Q: What surface of the target does this nanobody cover? The target is an HPt domain-containing protein from Flavobacteriaceae.

Target sequence: MEKPNLNYINNLSGNDDAFRGKIINTLKKELPKEVKEYYDQIEKGYFTEAAQIIHKIKHKIGIMGMEKSYYLTEEFERNLKNQSADSNAELKVEFNKILSTMQDFVDSL

Starting nanobody: QLQLVESGGGLVQAGGSMRLSCAASGTSLPLFVGWHRQAPGKQRELVAKIFNDATSYDDSVKGRFTISRDNTKNTVYLQMNSLKVEDTAVYYCAALTDHTVRYGYWGQGTQVTVSS

Structure prediction before any mutation:
């Protein structure tokens, strides 16, 4: 399982602890809402809307240093835009694991 | 493919003001964008950076420069006030991909010249 980390955020922030704190607070505030919205949209079959939320989550995945998960998420996002969610059962399961991992990490910060 | 184009540079007297724009095209503007500058004979240096709504500045420009973003115009701005001759440089807009610091997109740069 690919693990999240702060390496990317720390590199961007350098010695500016206030800036780093603002980035982390943004993640803590936004991620739970985006994950909830994703599950709501996908449950209702609103694939285009789900893809829009996945796009936002994808950027947070990247910022938390999860490069493999980022590309998996990009593939899932693309497939939902093309209305092929039923053929993506494995990607959907993997994405749920990524979301759980991200939320656990962000909650521990 | 993300493309960045800087504009708004030119000649300005010391004490004056100028606003630089960095327009993105091809994709939406990444969350992390920075303004860099390179004076003649000097290394390129980060001047200001923005992540979403969070901003950070080099000490040499704090209180004088303000970075901002307008996602509806896909543009990042650098408002430069109380300009000094030492601010003379080519100013570059740069964006990093959200998933790695190894990749960056740079504009062509815009010249700012501050005369005394």
């Amino acid at each position: 399982m690919e693990k999240p980390n702060l390496n990317y955020i720390n590199n961007l922030s350098g010695n500016d602890d206030a800036f780093r704190g603002k980035i982390i607070n943004t993640l803590k505030k936004e991620l739970p809402k985006e994950v909830k919205e994703y599950y709501d949209q996908i449950e209702k079959g609103y694939f285009t809307e789900a893809a829009q939320i996945i796009h936002k989550i994808k950027h947070k995945i990247g910022i938390m240093g999860m490069e493999k998960s980022y590309y998996l998420t990009e593939e899932f996002e693309r497939n939902l835009k093309n209305q092929s969610a039923d053929s993506n059962a494995e990607l959907k399961v993997e994405f749920n694991k990524i979301l759980s991992t991200m939320q656990d990490f962000v909650d521990s910060l | 493919q993300l493309q960045l184009v800087e504009s708004g540079g030119g000649l300005v007297q010391a004490g004056g003001s100028m606003r630089l724009s960095c327009a993105a095209s091809g994709t939406s503007l990444p969350l992390f964008v920075g303004w860099h500058r390179q004076a003649p004979g000097k290394q390129r240096e980060l001047v200001a950076k923005i992540f979403n709504d969070a901003t950070s500045y080099d000490d040499s420009v704090k209180g004088r420069f303000t970075i901002s973003r307008d996602n509806t115009k896909n543009t990042v701005y650098l408002q430069m006030n109380s300009l000094k001759v030492e601010d003379t440089a080519v100013y570059y807009c740069a964006a990093l991909t959200d998933h790695t610091v190894r990749y960056g997109y740079w504009g062509q740069g815009t010249q700012v010249t501050v005369s005394s």

A: It covers a mostly helical surface. The binder's CDR2 region lies around target F19, CDR1 reaches target L12 and F19, and CDR3 stretches from target Y8 to H59, E67 and Y70. Numbering is sequential along each chain, with no antibody scheme. All structures and outcomes here are computed predictions, and none is confirmed by experiment.

Q: Taking the best design so far as the parent, what does D98E do in CDR3?

A: D98 rests against target H59 and hydrogen-bonds to it, while its backbone bonds to that of target I63. The substitution is predicted to be tolerated, with no clear change, so the parent stays. The longer glutamate contacts and bonds to both target H59 and Y70 but lacks the backbone bond, possibly an even trade.

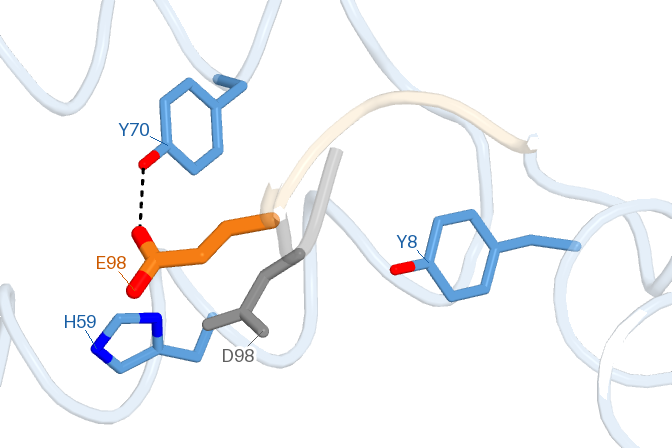
D98E is shown with the old side chain in gray, the new one in orange, and target Y8, H59 and Y70 in blue. Throughout, dashed lines are the polar contacts of just the one model drawn; the text counts only contacts that most of the models share.

Q: What about an aromatic ring there, with D98Y?

A: The same contacts with target H59 and I63 are at stake. Predicted binding is about level, and D98 remains. Tyrosine lies against target H59, G62 and I63 without either hydrogen bond, suggesting that packing can stand in for polar contacts here.

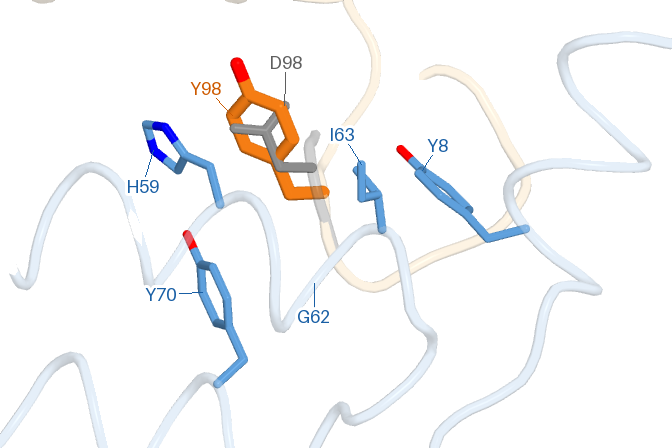
D98Y appears with target Y8, H59, G62, I63 and Y70.

Q: How does a candidate combining S28T, L96V and H99Y fare?

A: S28 in CDR1 only grazes target H55. In CDR3, L96 touches target L12, and H99 sits against target Y70 and Y71. The set is predicted to be tolerated but no improvement, and is not kept. T28 stays peripheral, V96 meets target Y8, and Y99 contacts target G62, E67 and Y70, with a hydrogen bond to E67. Individual gains and losses could be cancelling.

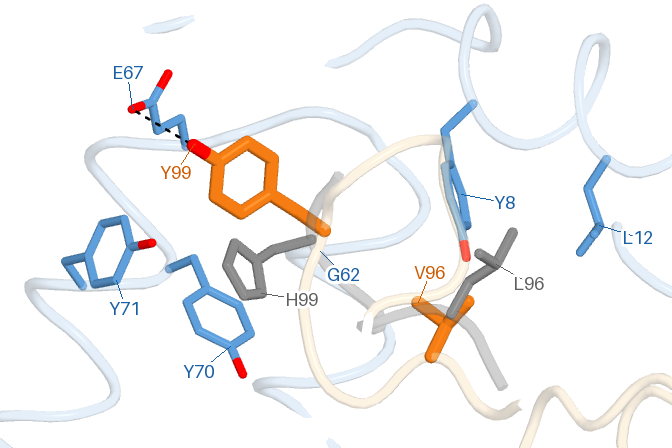
H99Y and L96V are drawn among target Y8, L12, G62, E67, Y70 and Y71.

Q: And F51V, S56D and D98N together?

A: In CDR2, F51 lies against hydrophobic target F19, I23 and I63, while S56 bonds to target D16 and touches F19. D98 holds target H59 and the I63 backbone. This candidate is predicted to be severely damaging and is set aside. Its placement is too uncertain to describe new contacts. Shrinking F51 and putting an acid near target D16 are plausible causes, though neither is isolated.

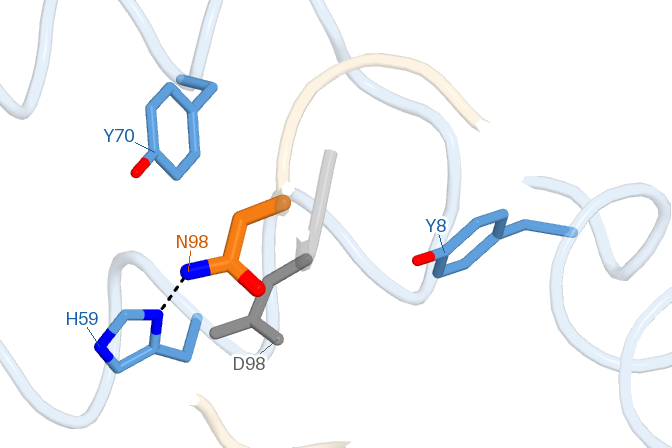
D98N is shown with target Y8, H59 and Y70.

Q: What happens with F32A, H99V and V101F?

A: F32 in CDR1 touches target L12 and F19. In CDR3, H99 meets target Y70 and Y71, and V101 meets target Y8 and N11. Together the substitutions are predicted to boost binding, and this candidate becomes the parent. A32 keeps only target L12, V99 rests on target E67 and Y70, and F101 spans target Y8, N11 and L12. Binder K49 loses its bond to the target S13 backbone. The larger ring at 101 may cover its patch better, but the gain belongs to the three as a group.

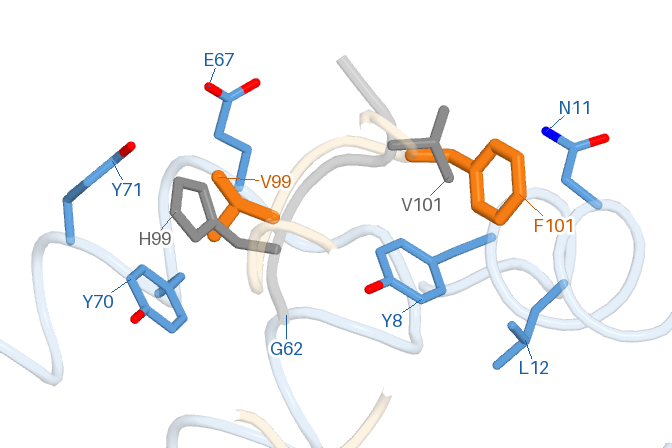
H99V and V101F appear with target Y8, N11, L12, E67, Y70 and Y71.

Q: On that parent, what does K49V do?

A: K49, in the CDR2 region, hydrogen-bonds to the target L12 backbone and lies along target L12 and F19. Valine is predicted to diminish binding, so lysine stays. V49 still touches both residues, and binder V99 picks up target Y71. The likely cost is the hydrogen bond, which a valine side chain cannot donate.

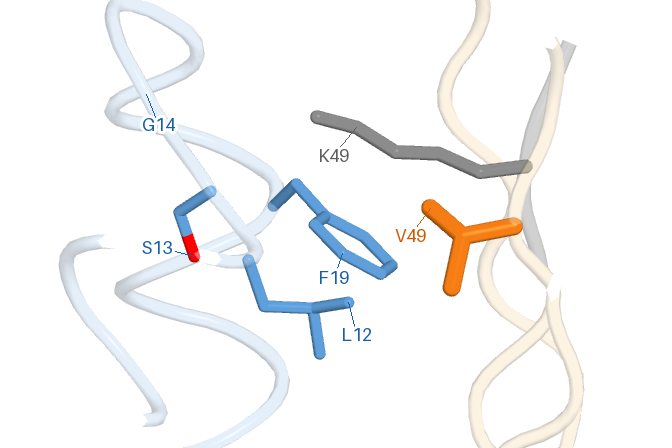
K49V is drawn beside target L12, S13, G14 and F19.

Q: What about T100N in CDR3?

A: T100 makes only glancing contact with target Y8. The substitution is predicted to be advantageous and joins the parent. N100 hydrogen-bonds to target E67, probably because its amide carries a donor farther out than the threonine hydroxyl does, within reach of the carboxylate.

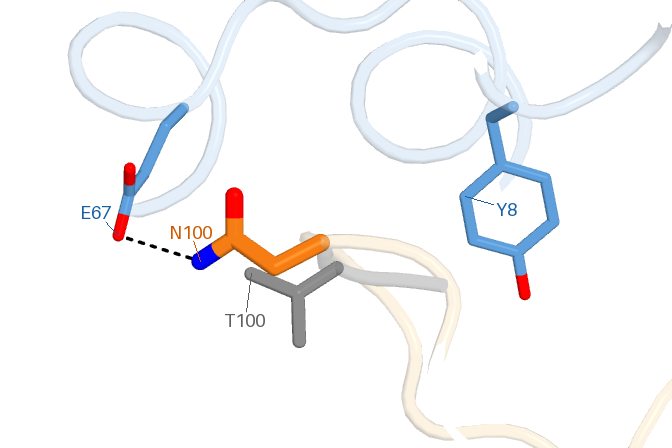
T100N is shown with target Y8 and E67.

Q: How does N100S compare?

A: It replaces the amide bonded to target E67. The prediction is that this is damaging, and N100 is retained. Serine scarcely reaches E67, which fits a donor that is too short. Binder D98 also loses the bond and packing it has with target Y70 in the parent, and binder F101 loses target N11.

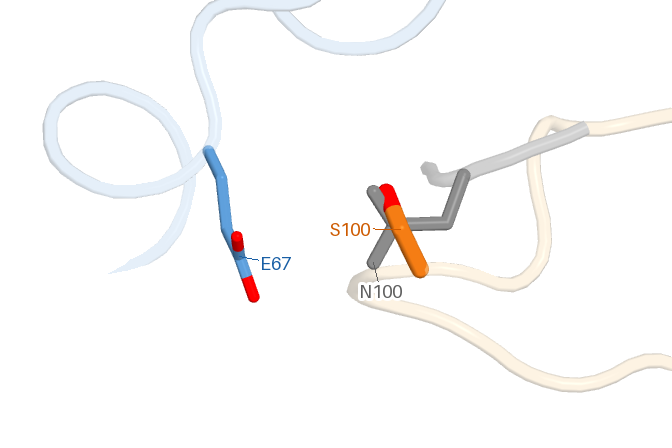
N100S appears beside target E67.

Q: And F101L, one position along?

A: F101 covers target Y8, N11 and L12. Leucine is predicted to diminish binding and is not adopted. It keeps Y8 and N11 but misses L12. Binder L96 also leaves target L12, and binder N100 loses its bond to target E67. The ring may therefore help seat the surrounding loop as well as supply contact area.

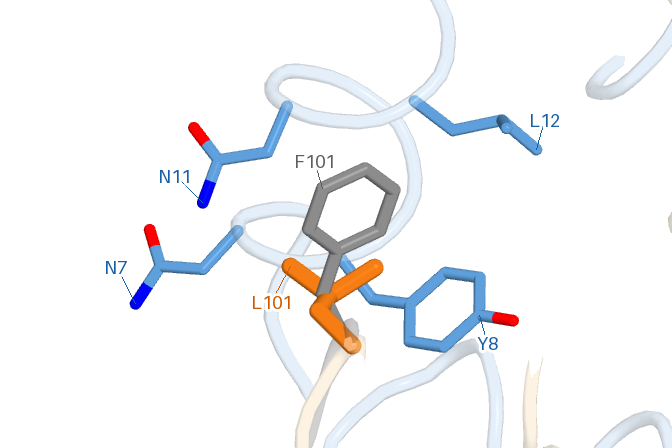
F101L is drawn with target N7, Y8, N11 and L12.

Q: What does N100V do?

A: It puts a branched hydrocarbon in place of the hydrogen-bond partner of target E67. Diminished binding is predicted, leaving the parent unchanged. V100 lies against target Y70 instead, and the interface shifts. Binder F51 trades target L12 for T26, and the binder L96 backbone bonds to target Y8. Meanwhile, binder D98 loses its bond to target H59, and binder F101 loses target Y8. The new contacts apparently do not repay those losses and the missing E67 bond.

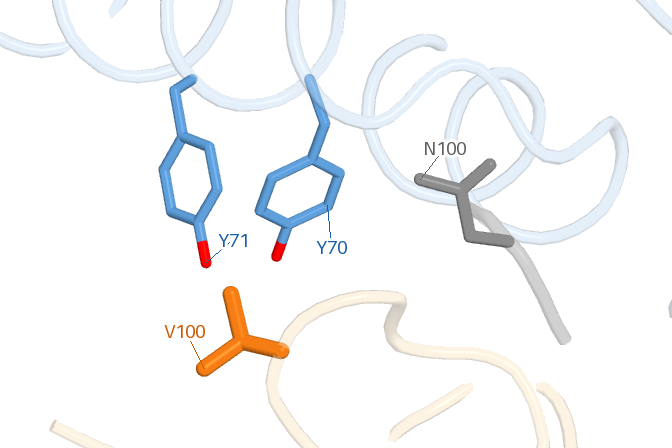
N100V is shown near target Y70 and Y71, with the old binder overlaid on the new pose.

Q: What about Y103W, farther along CDR3?

A: Y103 has no consistent contact with the target. Tryptophan is predicted to be advantageous and is carried forward. It has no consistent contact either, and binder V99 loses a contact it has with target G62 in the parent. The contacts do not explain this gain.

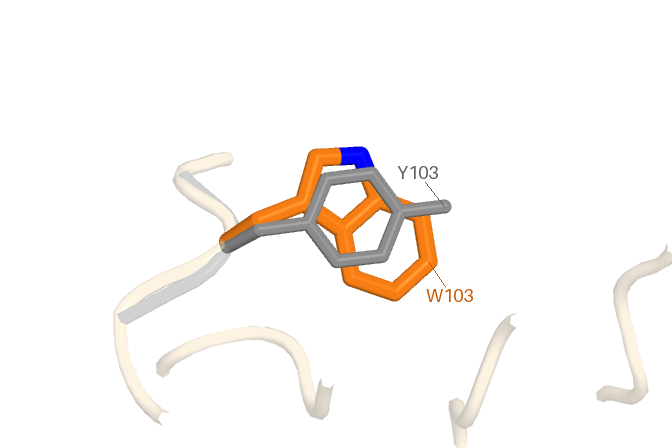
Y103W is shown with no target residue near enough to draw.

Q: How does a candidate with A54Y, S56T and F101V fare?

A: A54 in CDR2 sits against target F19 and K22, S56 bonds to target D16 and touches F19, and F101 covers target Y8, N11 and L12. The combination is predicted to diminish binding sharply and is dropped. Y54 keeps its neighbours and bonds to target D16, which T56 now hardly meets. V101 retains all three partners, and binder D98 gains packing against target H59. However, binder K49 loses packing against target L12, binder L96 leaves target Y8, and the bond from binder N100 to target E67 disappears. The cost may be spread across both loops, with no single substitution clearly responsible.

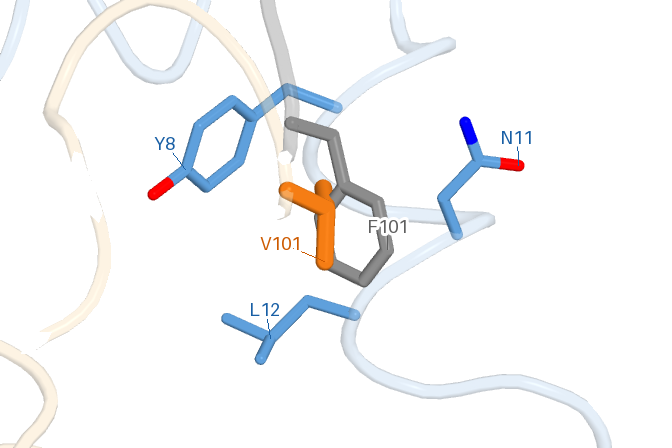
F101V appears with target Y8, N11 and L12.

Q: And S56R, V99I and N100I?

A: S56 engages target D16 and F19, V99 rests on target E67 and Y70, and N100 bonds to that same E67. This set is predicted to be strongly damaging, so the parent stands. R56 keeps both neighbours and forms a salt bridge with target D16, but brings its positive charge close to target K22. I99 adds target Y71, while I100 merely brushes target Y8. Elsewhere, binder L31 and D98 gain packing against target H59 and binder N52 bonds to target E30, while binder K49 and L96 lose packing against target L12 and Y8, respectively. Charge repulsion and the missing E67 bond may outweigh the additions, although their shares cannot be separated.

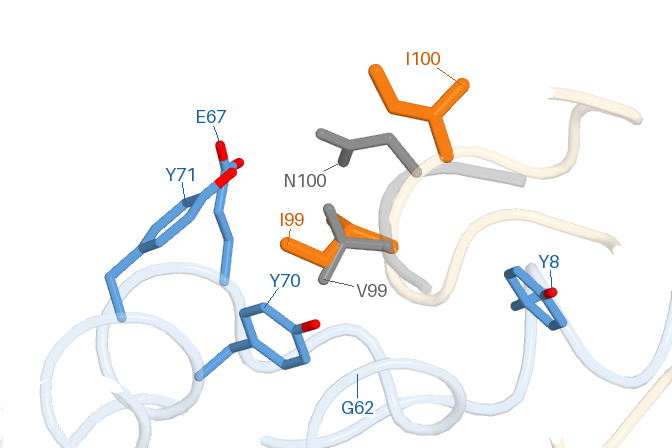
V99I and N100I are drawn among target Y8, G62, E67, Y70 and Y71.

Q: What does T55M do in CDR2?

A: T55 only skims target F19. Methionine is predicted to be tolerated, with essentially no change, and threonine stays. M55 makes equally little contact, so the extra hydrophobic length probably finds nothing to cover.

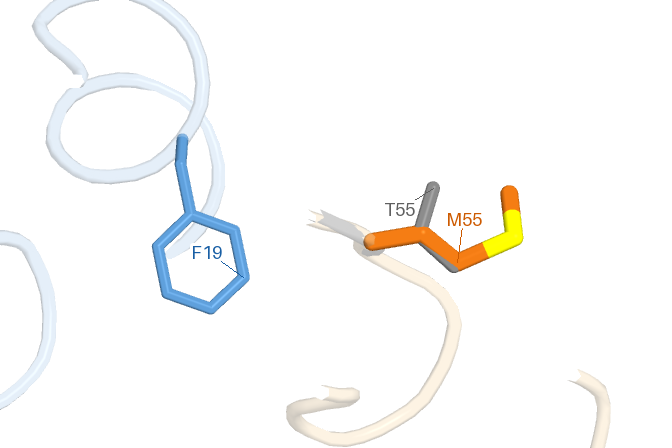
T55M is shown beside target F19.

Q: What about F51V, A54F and S56M in the same loop?

A: In this parent, F51 contacts target L12, F19, I23 and I63. A54 meets target F19 and K22, and S56 bonds to target D16 and touches F19. A large drop in binding is predicted, and none of the three is kept. V51 reaches only target L12 and F19, F54 adds no partner, and M56 touches target D16 and F19 without the bond. Binder K49 also loses target F19, and binder L96 loses target Y8 and L12. Bulk at 54 and 56 seems unable to replace the ring at 51, though F51V is never seen alone.

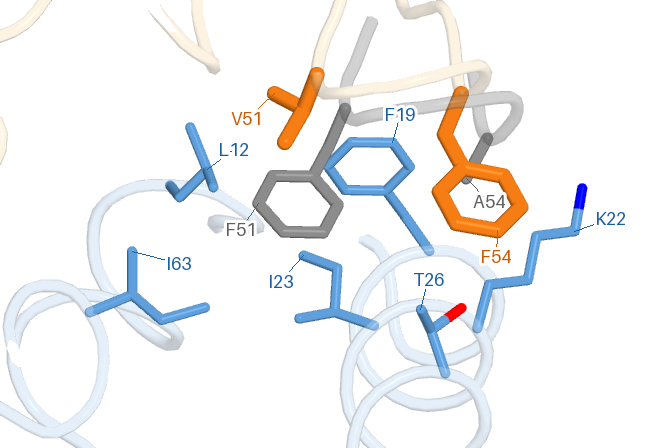
F51V and A54F appear with target L12, F19, K22, I23, T26 and I63.

Q: How does K49L fare?

A: K49 still bonds to the target L12 backbone and lies along target L12 and F19. Leucine is predicted to be damaging, so lysine remains. L49 touches both residues without the bond, and binder L96 loses target L12. As with valine, hydrophobic contact alone appears not to replace the lysine amino group.

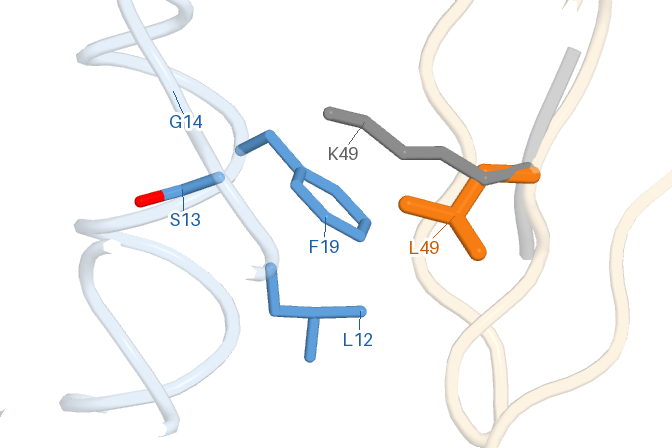
K49L is drawn beside target L12, S13, G14 and F19.

Q: Which candidate ranks highest overall?

A: The one carrying F32A, H99V, T100N, V101F and Y103W, which together are predicted to boost binding greatly over the start. Its interface is modelled with confidence.

Its sequence is: QLQLVESGGGLVQAGGSMRLSCAASGTSLPLAVGWHRQAPGKQRELVAKIFNDATSYDDSVKGRFTISRDNTKNTVYLQMNSLKVEDTAVYYCAALTDVNFRWGYWGQGTQVTVSS

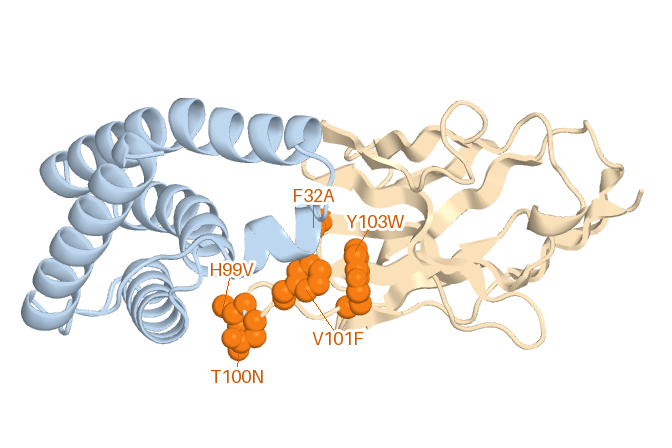
The whole final complex is shown with the target in pale blue, the binder in pale orange, and side chains that differ from the start as orange spheres.

Q: What does this target want from a binder?

A: The predictions favor two aromatic contacts: binder F51 against target L12, F19, I23 and I63, and binder F101 across target Y8, N11 and L12, with binder L96 alongside. Around them they favor well-placed hydrogen-bond donors: binder K49 to the target L12 backbone, N100 to target E67, and S56 to target D16. Single substitutions support the choices at 49, 100 and 101, whereas the case for 51 and 56 rests on combined changes.

Binder A54 and V99 supply compact packing, and the binder T97 backbone bonds to target Y8. Binder position 98 accepts aspartate, glutamate or tyrosine, 55 accepts threonine or methionine, and tryptophan is favored at 103 for no evident contact reason. The predictions argue against aliphatic replacements at 49 or 100, a shorter donor at 100, and a smaller side chain at 101. More tentatively, they also disfavor shrinking 51 or adding charge or bulk at 56.